Interviewer: The starting design is a nanobody against the putative ABC transporter ATP-binding protein YbbL from Crateriforma.

Nanobody: QVQLQESGGGLVQPGGSLRLSCAASGSIAIFDELGWYRQPPGKQREWVATIDSNGGTGYADSVKGRFAISRDNAKNTVYLQMNDLKPEDTAVYYCNAEVSWGPSWGQGTQVTVSS

Target: MTELIARKLRHVAPDTNRVLLDDLEIQVSGSDRIGLAGPSGSGKSTLLRSLAFLECRTTGSIDLDGTRIQQGDVPRYRRDVAYLAQRPGFVAGTVEDNLRLPFQFHATSQDHSANPEFDRSAAVDRLKAFGRSDAFLDQDVATLSGGERQIASLIRSMLINPRILLLDEPTSALDADATAVVENVMQDWLQASGDRAWVWISHDANQLNRIANRTWTMNEGKLR

Folding the sequences together gives this model.
């Protein structure tokens, strides 16, 4: 049963000394569809990056399934808990080149023959669910729209088969029809396993009402 | 897997300067955070500096005002300019790159500050 518990998460912005995370206590359980709301600069993205160990100055602790996560555990942890940035990065090349990137990293510091391999058939199946043909795999990422980048990045993260998705405004560059497709695909993804959950940042209250069964509101480093 | 290789370490006198370089075998544009860590003799590895994808930087208190991190995406290289070096800066310095699907670490470069 998926359970992520973070305790005493604290982050102070180094340039302003503003407290962005003020000793937060949070829990994410399987089947949680958490919507994360709050004003810009309230600490929402910092929280998600902290839960993914992508904020080195955040203090506190994280347990996954009762195991305290140490620095040496972080590569394996991130296979289960994946962060998707609002503006995801790409390398020069095709969409397929970029979908392959996570499979070029190892869960350990050395070679790891047990790491999953890129499955092109699985990538095609994901594309079809998002209404995209397999020709999209051959498209140069330099030609992608912002919305196409968001879809490609979401597929890239889903191909790792994580249990928890930490989504930073994942549909902000999409029109309403494409947003609805993404929401439906994500609902199907979550419902396929009781171990799956998300924390989804959106500035659109109507979207949060559609996708969330729990809501967190961030204000000045505190959640309510 | 993106490989990271540090260079520019060495022996320097107190008050001196060094510039560390970290060359990546692939694009650094995909990483959410790039940074430098160090491991002093007999101590645990500690954070030194980070630079995010938007160019925002952060520094440990012990190096603020003396060290500067920068990145060159075209050369896939991260730099650490170290000025006014002190004996307590003696450590193995590691380059680090972070993205959700895994970190990359360099093998380290030795910096020794000795009179």
């Amino acid at each position: 049963m998926t359970e992520l518990i973070a305790r005493k998460l604290r982050h102070v912005a180094p340039d302003t000394n503003r407290v962005l995370l003020d000793d937060l206590e949070i829990q994410v359980s399987g089947s949680d569809r958490i919507g994360l709301a709050g004003p810009s600069g309230s600490g929402k993205s910092t929280l998600l990056r902290s839960l993914a160990f992508l904020e080195c100055r955040t203090t506190g602790s994280i347990d996954l399934d009762g195991t305290r996560i140490q620095q040496g555990d972080v590569p394996r942890y991130r296979r289960d808990v994946a962060y998707l940035a609002q503006r995801p990065g790409f390398v020069a090349g095709t969409v397929e080149d970029n979908l392959r990137l996570p499979f070029q990293f190892h869960a350990t510091s050395q070679d790891h023959s047990a790491n999953p391999e890129f499955d092109r058939s699985a990538a095609v199946d994901r594309l079809k669910a998002f209404g995209r043909s397999d020709a999209f795999l051959d498209q140069d990422v330099a030609t992608l729209s912002g919305g196409e980048r968001q879809i490609a990045s979401l597929i890239r993260s889903m191909l790792i088969n994580p249990r928890i998705l930490l989504l930073d405004e994942p549909t902000s560059a999409l029109d309403a029809d494409a947003t609805a497709v993404v929401e439906n695909v994500m609902q199907d993804w979550l419902q396929a396993s009781g171990d799956r959950a998300w924390v989804w940042i959106s500035h659109d209250a109507n979207q949060l009402n559609r996708i969330a069964n729990r809501t967190w509101t961030m204000n000045e480093g505190k959640l309510r | 897997q993106v490989q990271l290789q540090e260079s520019g370490g060495g022996l320097v006198q107190p008050g001196g300067s060094l510039r560390l370089s970290c060359a990546a075998s692939g694009s650094i544009a995909i990483f959410d955070e790039l940074g430098w860590y160090r491991q002093p003799p007999g101590k645990q590895r500690e954070w030194v500096a980070t630079i995010d994808s938007n160019g925002g930087t952060g520094y440990a208190d012990s190096v603020k005002g003396r060290f500067a991190i920068s990145r060159d995406n075209a050369k896939n290289t991260v730099y650490l300019q170290m000025n006014d070096l002190k004996p307590e800066d003696t450590a193995v310095y590691y380059c680090n790159a972070e993205v959700s699907w895994g970190p990359s670490w360099g093998q380290g470069t030795q910096v020794t500050v000795s009179s």

How does it sit, numbering each chain sequentially rather than by an antibody scheme?

Designer: All structures and binding effects here are computed predictions, not measurements. In the binder's CDR1, I30 rests against target G89, F90, V91 and L101, F31 meets target F105, and E33 lies near target E55. In CDR3, E98 forms a salt bridge with target R78, S100 hydrogen-bonds to the backbone of target Y83, and W101 sits among target L101, P102, F105 and R156. Framework W47 lies against target C56 and R57.

Interviewer: What does G58Y do in CDR2?

Designer: It ranks higher and is carried forward. Glycine only grazes target R57, whereas tyrosine packs against both R57 and P14 in the target's loops. The ring plausibly supplies a broad surface for the proline and the arginine's side chain.

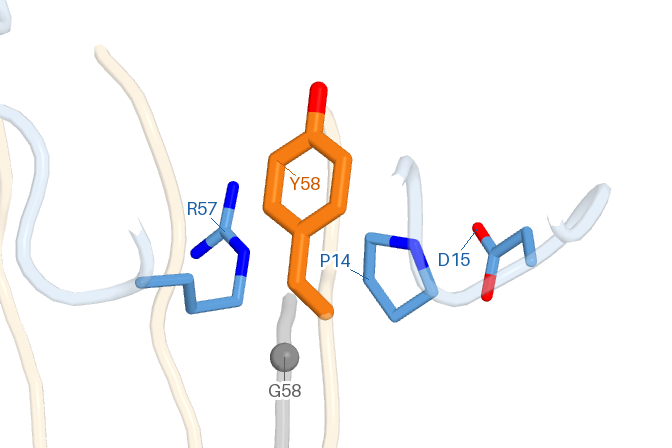
G58Y, with the old residue gray, the new one orange, and target P14, D15 and R57 blue. These views use one predicted model apiece and draw its polar contacts as dashes; only those that persist from model to model count as bonds in the text.

Interviewer: And W101E, in CDR3?

Designer: That is a far poorer predicted binder, so tryptophan stays. Its rings contact target L101, P102, F105, R156 and I160, a largely nonpolar helical patch. The variant cannot be placed reliably, but burying a charge there would probably be costly.

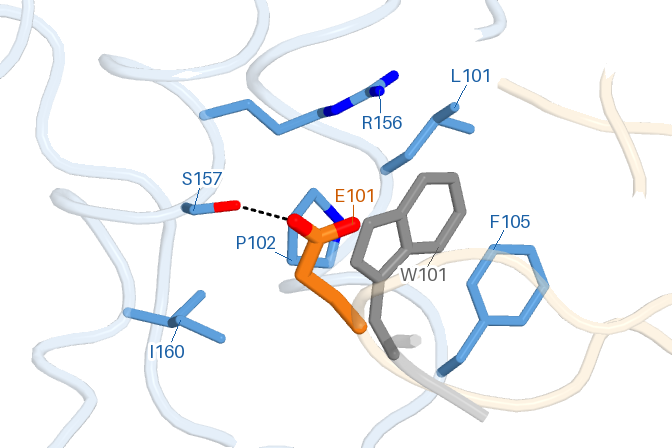
W101E with target L101, P102, F105, R156 and I160.

Interviewer: How does Y58M fare?

Designer: It ranks far lower and is dropped. Tyrosine lies against target P14 and R57, while methionine yields no dependable pose. A flexible chain may be a poor replacement for a flat ring.

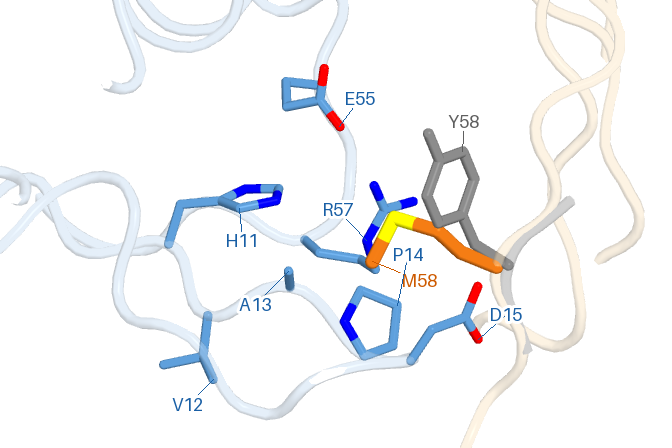
Y58M laid onto the earlier design's pose, near target H11, P14, E55 and R57.

Interviewer: What about Y58E?

Designer: It is predicted to bind far more weakly, and Y58 remains. Glutamate could in principle pair with target R57, but no trustworthy arrangement emerges. Opposite charge apparently cannot replace the ring's packing on target P14 and R57.

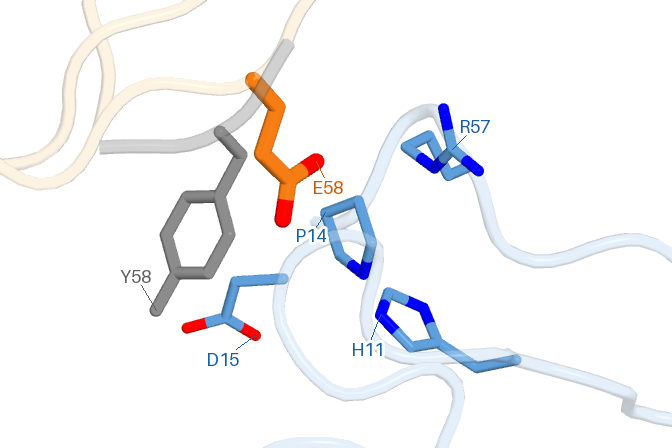
Y58E beside target H11, P14, D15 and R57.

Interviewer: What happens with E33L in CDR1?

Designer: This is a better predicted binder, making G58Y/E33L the best design so far. Glutamate touches target L54 and E55, bringing two negative charges together. Leucine keeps the L54 contact, probably suiting that nonpolar side chain while avoiding the repulsion.

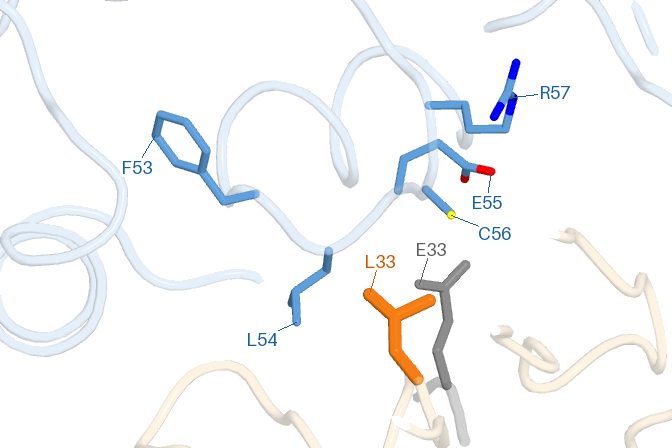
E33L with target F53, L54, E55, C56 and R57.

Interviewer: How does W101F compare with that design?

Designer: It ranks lower and is not kept. Phenylalanine retains target R156 and I160 but trades L101, P102 and F105 for A82 and S157. The binder shifts: its I30 leaves target G89 and F90, and its Q1 loses a backbone hydrogen bond to target Q104. New contacts, including a salt bridge from binder D32 to target R78, apparently do not compensate. The smaller ring may be unable to span the patch.

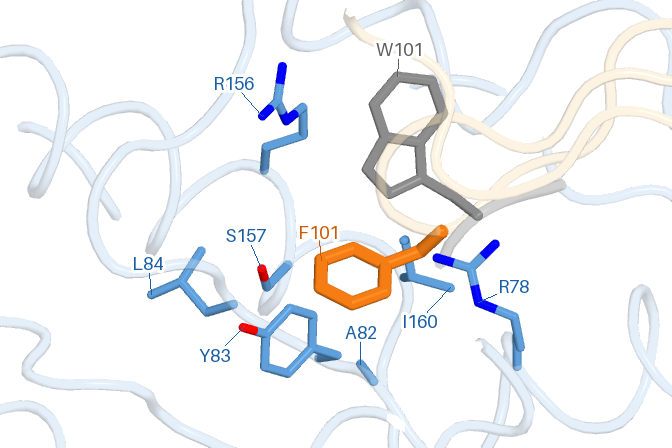
W101F among target A82, R156, S157 and I160.

Interviewer: And L33N?

Designer: Predicted binding is far weaker, so leucine stays. Leucine rests on target L54, while the asparagine variant has no reliable placement. A polar amide, though similar in size, is probably a poor partner for that side chain.

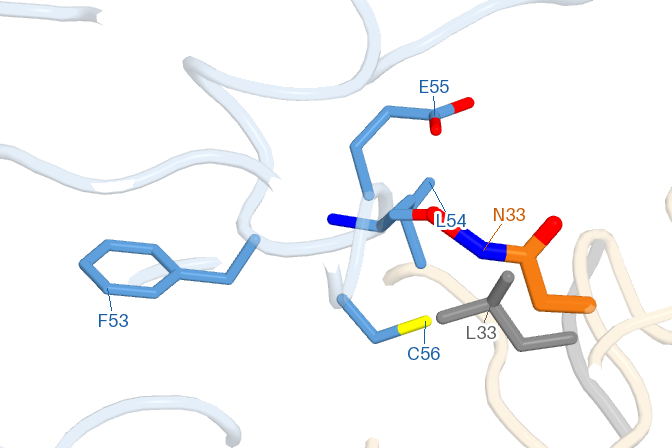
L33N near target F53, L54, E55 and C56.

Interviewer: What does P103S do in CDR3?

Designer: It ranks far higher, and the best design so far becomes G58Y/E33L/P103S. Proline lies against target P75, whereas serine merely brushes target F105. These contacts do not explain the gain. Freeing the loop from proline's backbone constraint is one possibility.

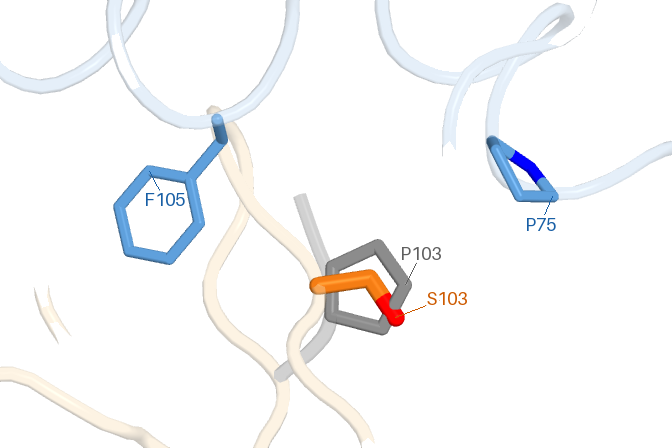
P103S with target P75 and F105.

Interviewer: Back in CDR1, what about I30A?

Designer: The variant is a poorer predicted binder and is set aside. Isoleucine covers target G89, F90 and V91, but alanine reaches only F90. Binder Y59 also loses its backbone hydrogen bond to target R57. A methyl group seems too small to cover this loop.

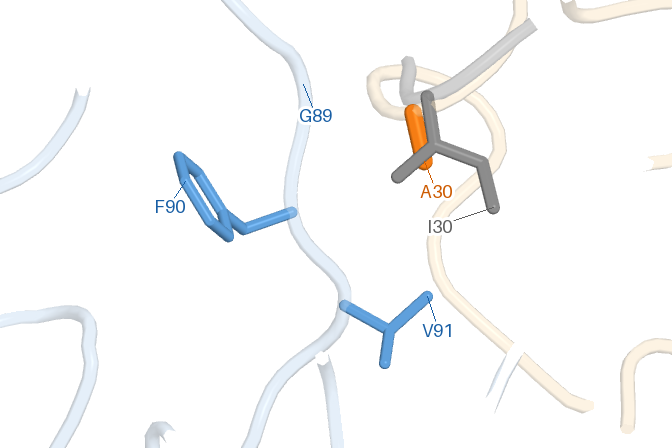
I30A beside target G89, F90 and V91.

Interviewer: How does the L33S trial turn out?

Designer: It ranks far lower, leaving L33 in place. Serine hardly reaches target L54, where leucine packs. Elsewhere, binder D32 gains contact with target Y83 and binder Q1 leaves target Q104. The lost L54 packing is a likely contributor.

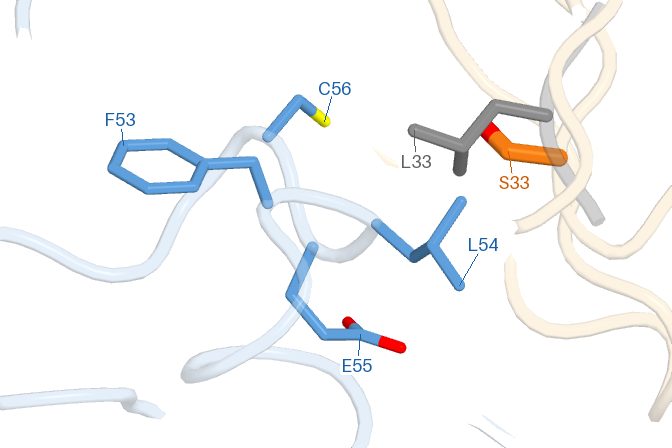
L33S with target F53, L54, E55 and C56.

Interviewer: And the nearby substitution F31M?

Designer: It is predicted to bind more weakly, so F31 is retained. Both side chains touch target F105, so the contacts alone do not account for the difference. An aromatic ring may fit against that phenylalanine better than a flexible chain does.

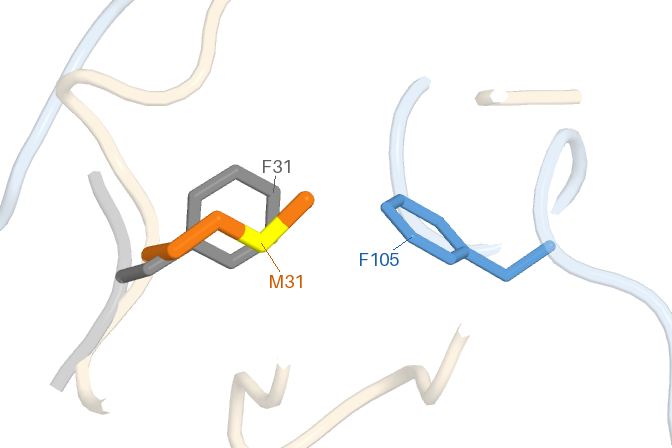
F31M next to target F105.

Interviewer: What comes of E98L in CDR3?

Designer: A far poorer predicted binder, which is dropped. Leucine lies against target P75 and R78 but cannot form glutamate's salt bridge with R78. The binder moves, its Y58 leaving target P14 and its Y59 losing the backbone hydrogen bond to target R57. Contacts appear elsewhere, including a backbone hydrogen bond from binder V99 to target R78, but the charge pair seems to matter more, perhaps by setting the orientation.

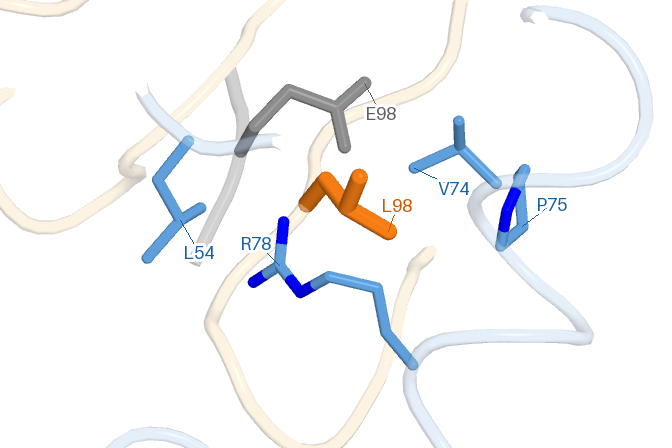
E98L with target L54, V74, P75 and R78.

Interviewer: Where does S27K, in CDR1, rank?

Designer: About level with the best design so far, which keeps serine. Serine skims target F90 and V91, and lysine skims only F90. The position appears peripheral.

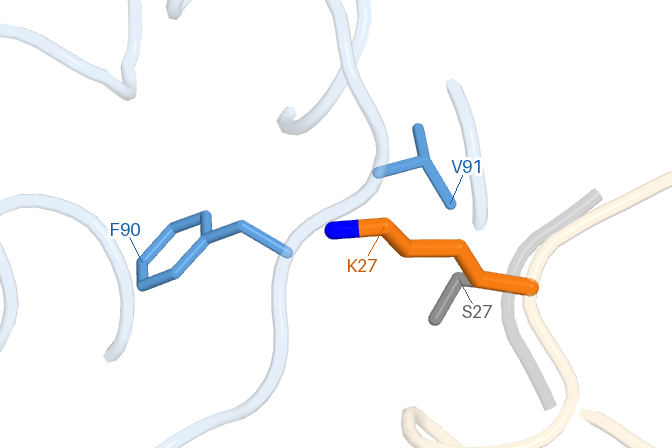
S27K near target F90 and V91.

Interviewer: What about L33E, restoring the starting residue?

Designer: It ranks lower, and leucine stays. Glutamate packs against target L54 and hydrogen-bonds to the backbone of target C56, but again approaches the negative E55. Binder I30 also loses target V91. The drop is smaller than with neutral asparagine or serine, so charge cannot be the whole explanation. Packing on target L54 probably matters too, and glutamate's longer chain still provides some.

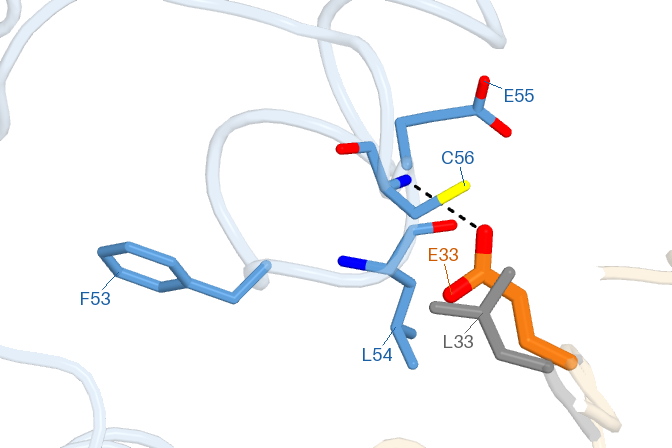
L33E beside target F53, L54, E55 and C56.

Interviewer: And I30L?

Designer: Predicted binding is essentially unchanged, and isoleucine is kept. Leucine covers the same target G89, F90 and V91 and adds L101, while binder Y58 gains contact with target H11 and a hydrogen bond to target E55. Extra contacts need not raise a design's rank.

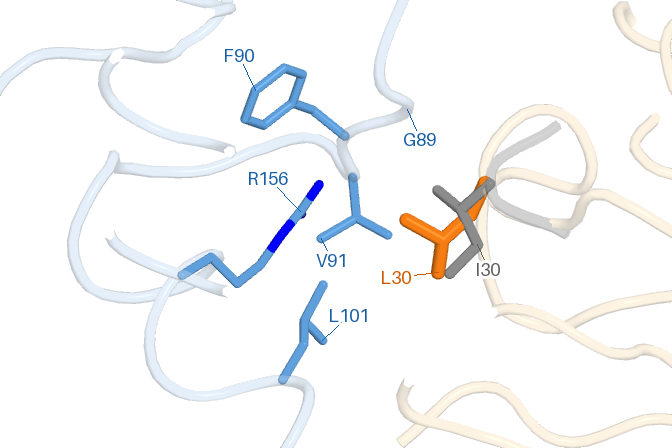
I30L with target G89, F90, V91 and L101.

Interviewer: Which design is best overall?

Designer: G58Y/E33L/P103S, which has a confidently modelled interface and is predicted to bind far more tightly than the start.

Its sequence: QVQLQESGGGLVQPGGSLRLSCAASGSIAIFDLLGWYRQPPGKQREWVATIDSNGGTYYADSVKGRFAISRDNAKNTVYLQMNDLKPEDTAVYYCNAEVSWGSSWGQGTQVTVSS

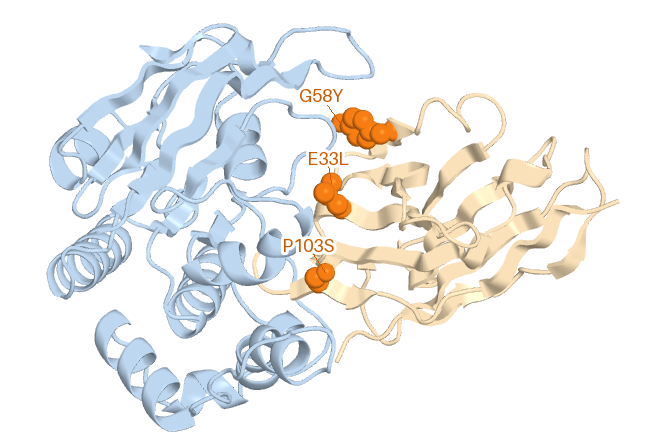
The final complex, target pale blue and binder pale orange, with the G58Y/E33L/P103S side chains as orange spheres.

Interviewer: What does this target want from a binder?

Designer: The predictions favor nonpolar and aromatic packing, together with a salt bridge from binder E98 to target R78. They favor tryptophan at binder position 101 for the helical patch, tyrosine at 58 against target P14 and R57, and phenylalanine at 31 against target F105. Leucine suits binder position 33, beside target L54, and either isoleucine or leucine suits 30, along the target's G89 to V91 loop. Serine is preferred to proline at binder position 103, for uncertain reasons.

On the binder, they argue against glutamate or a smaller ring at 101, methionine or glutamate at 58, methionine at 31, short polar or acidic side chains at 33, alanine at 30, and trading the charge at 98 for leucine.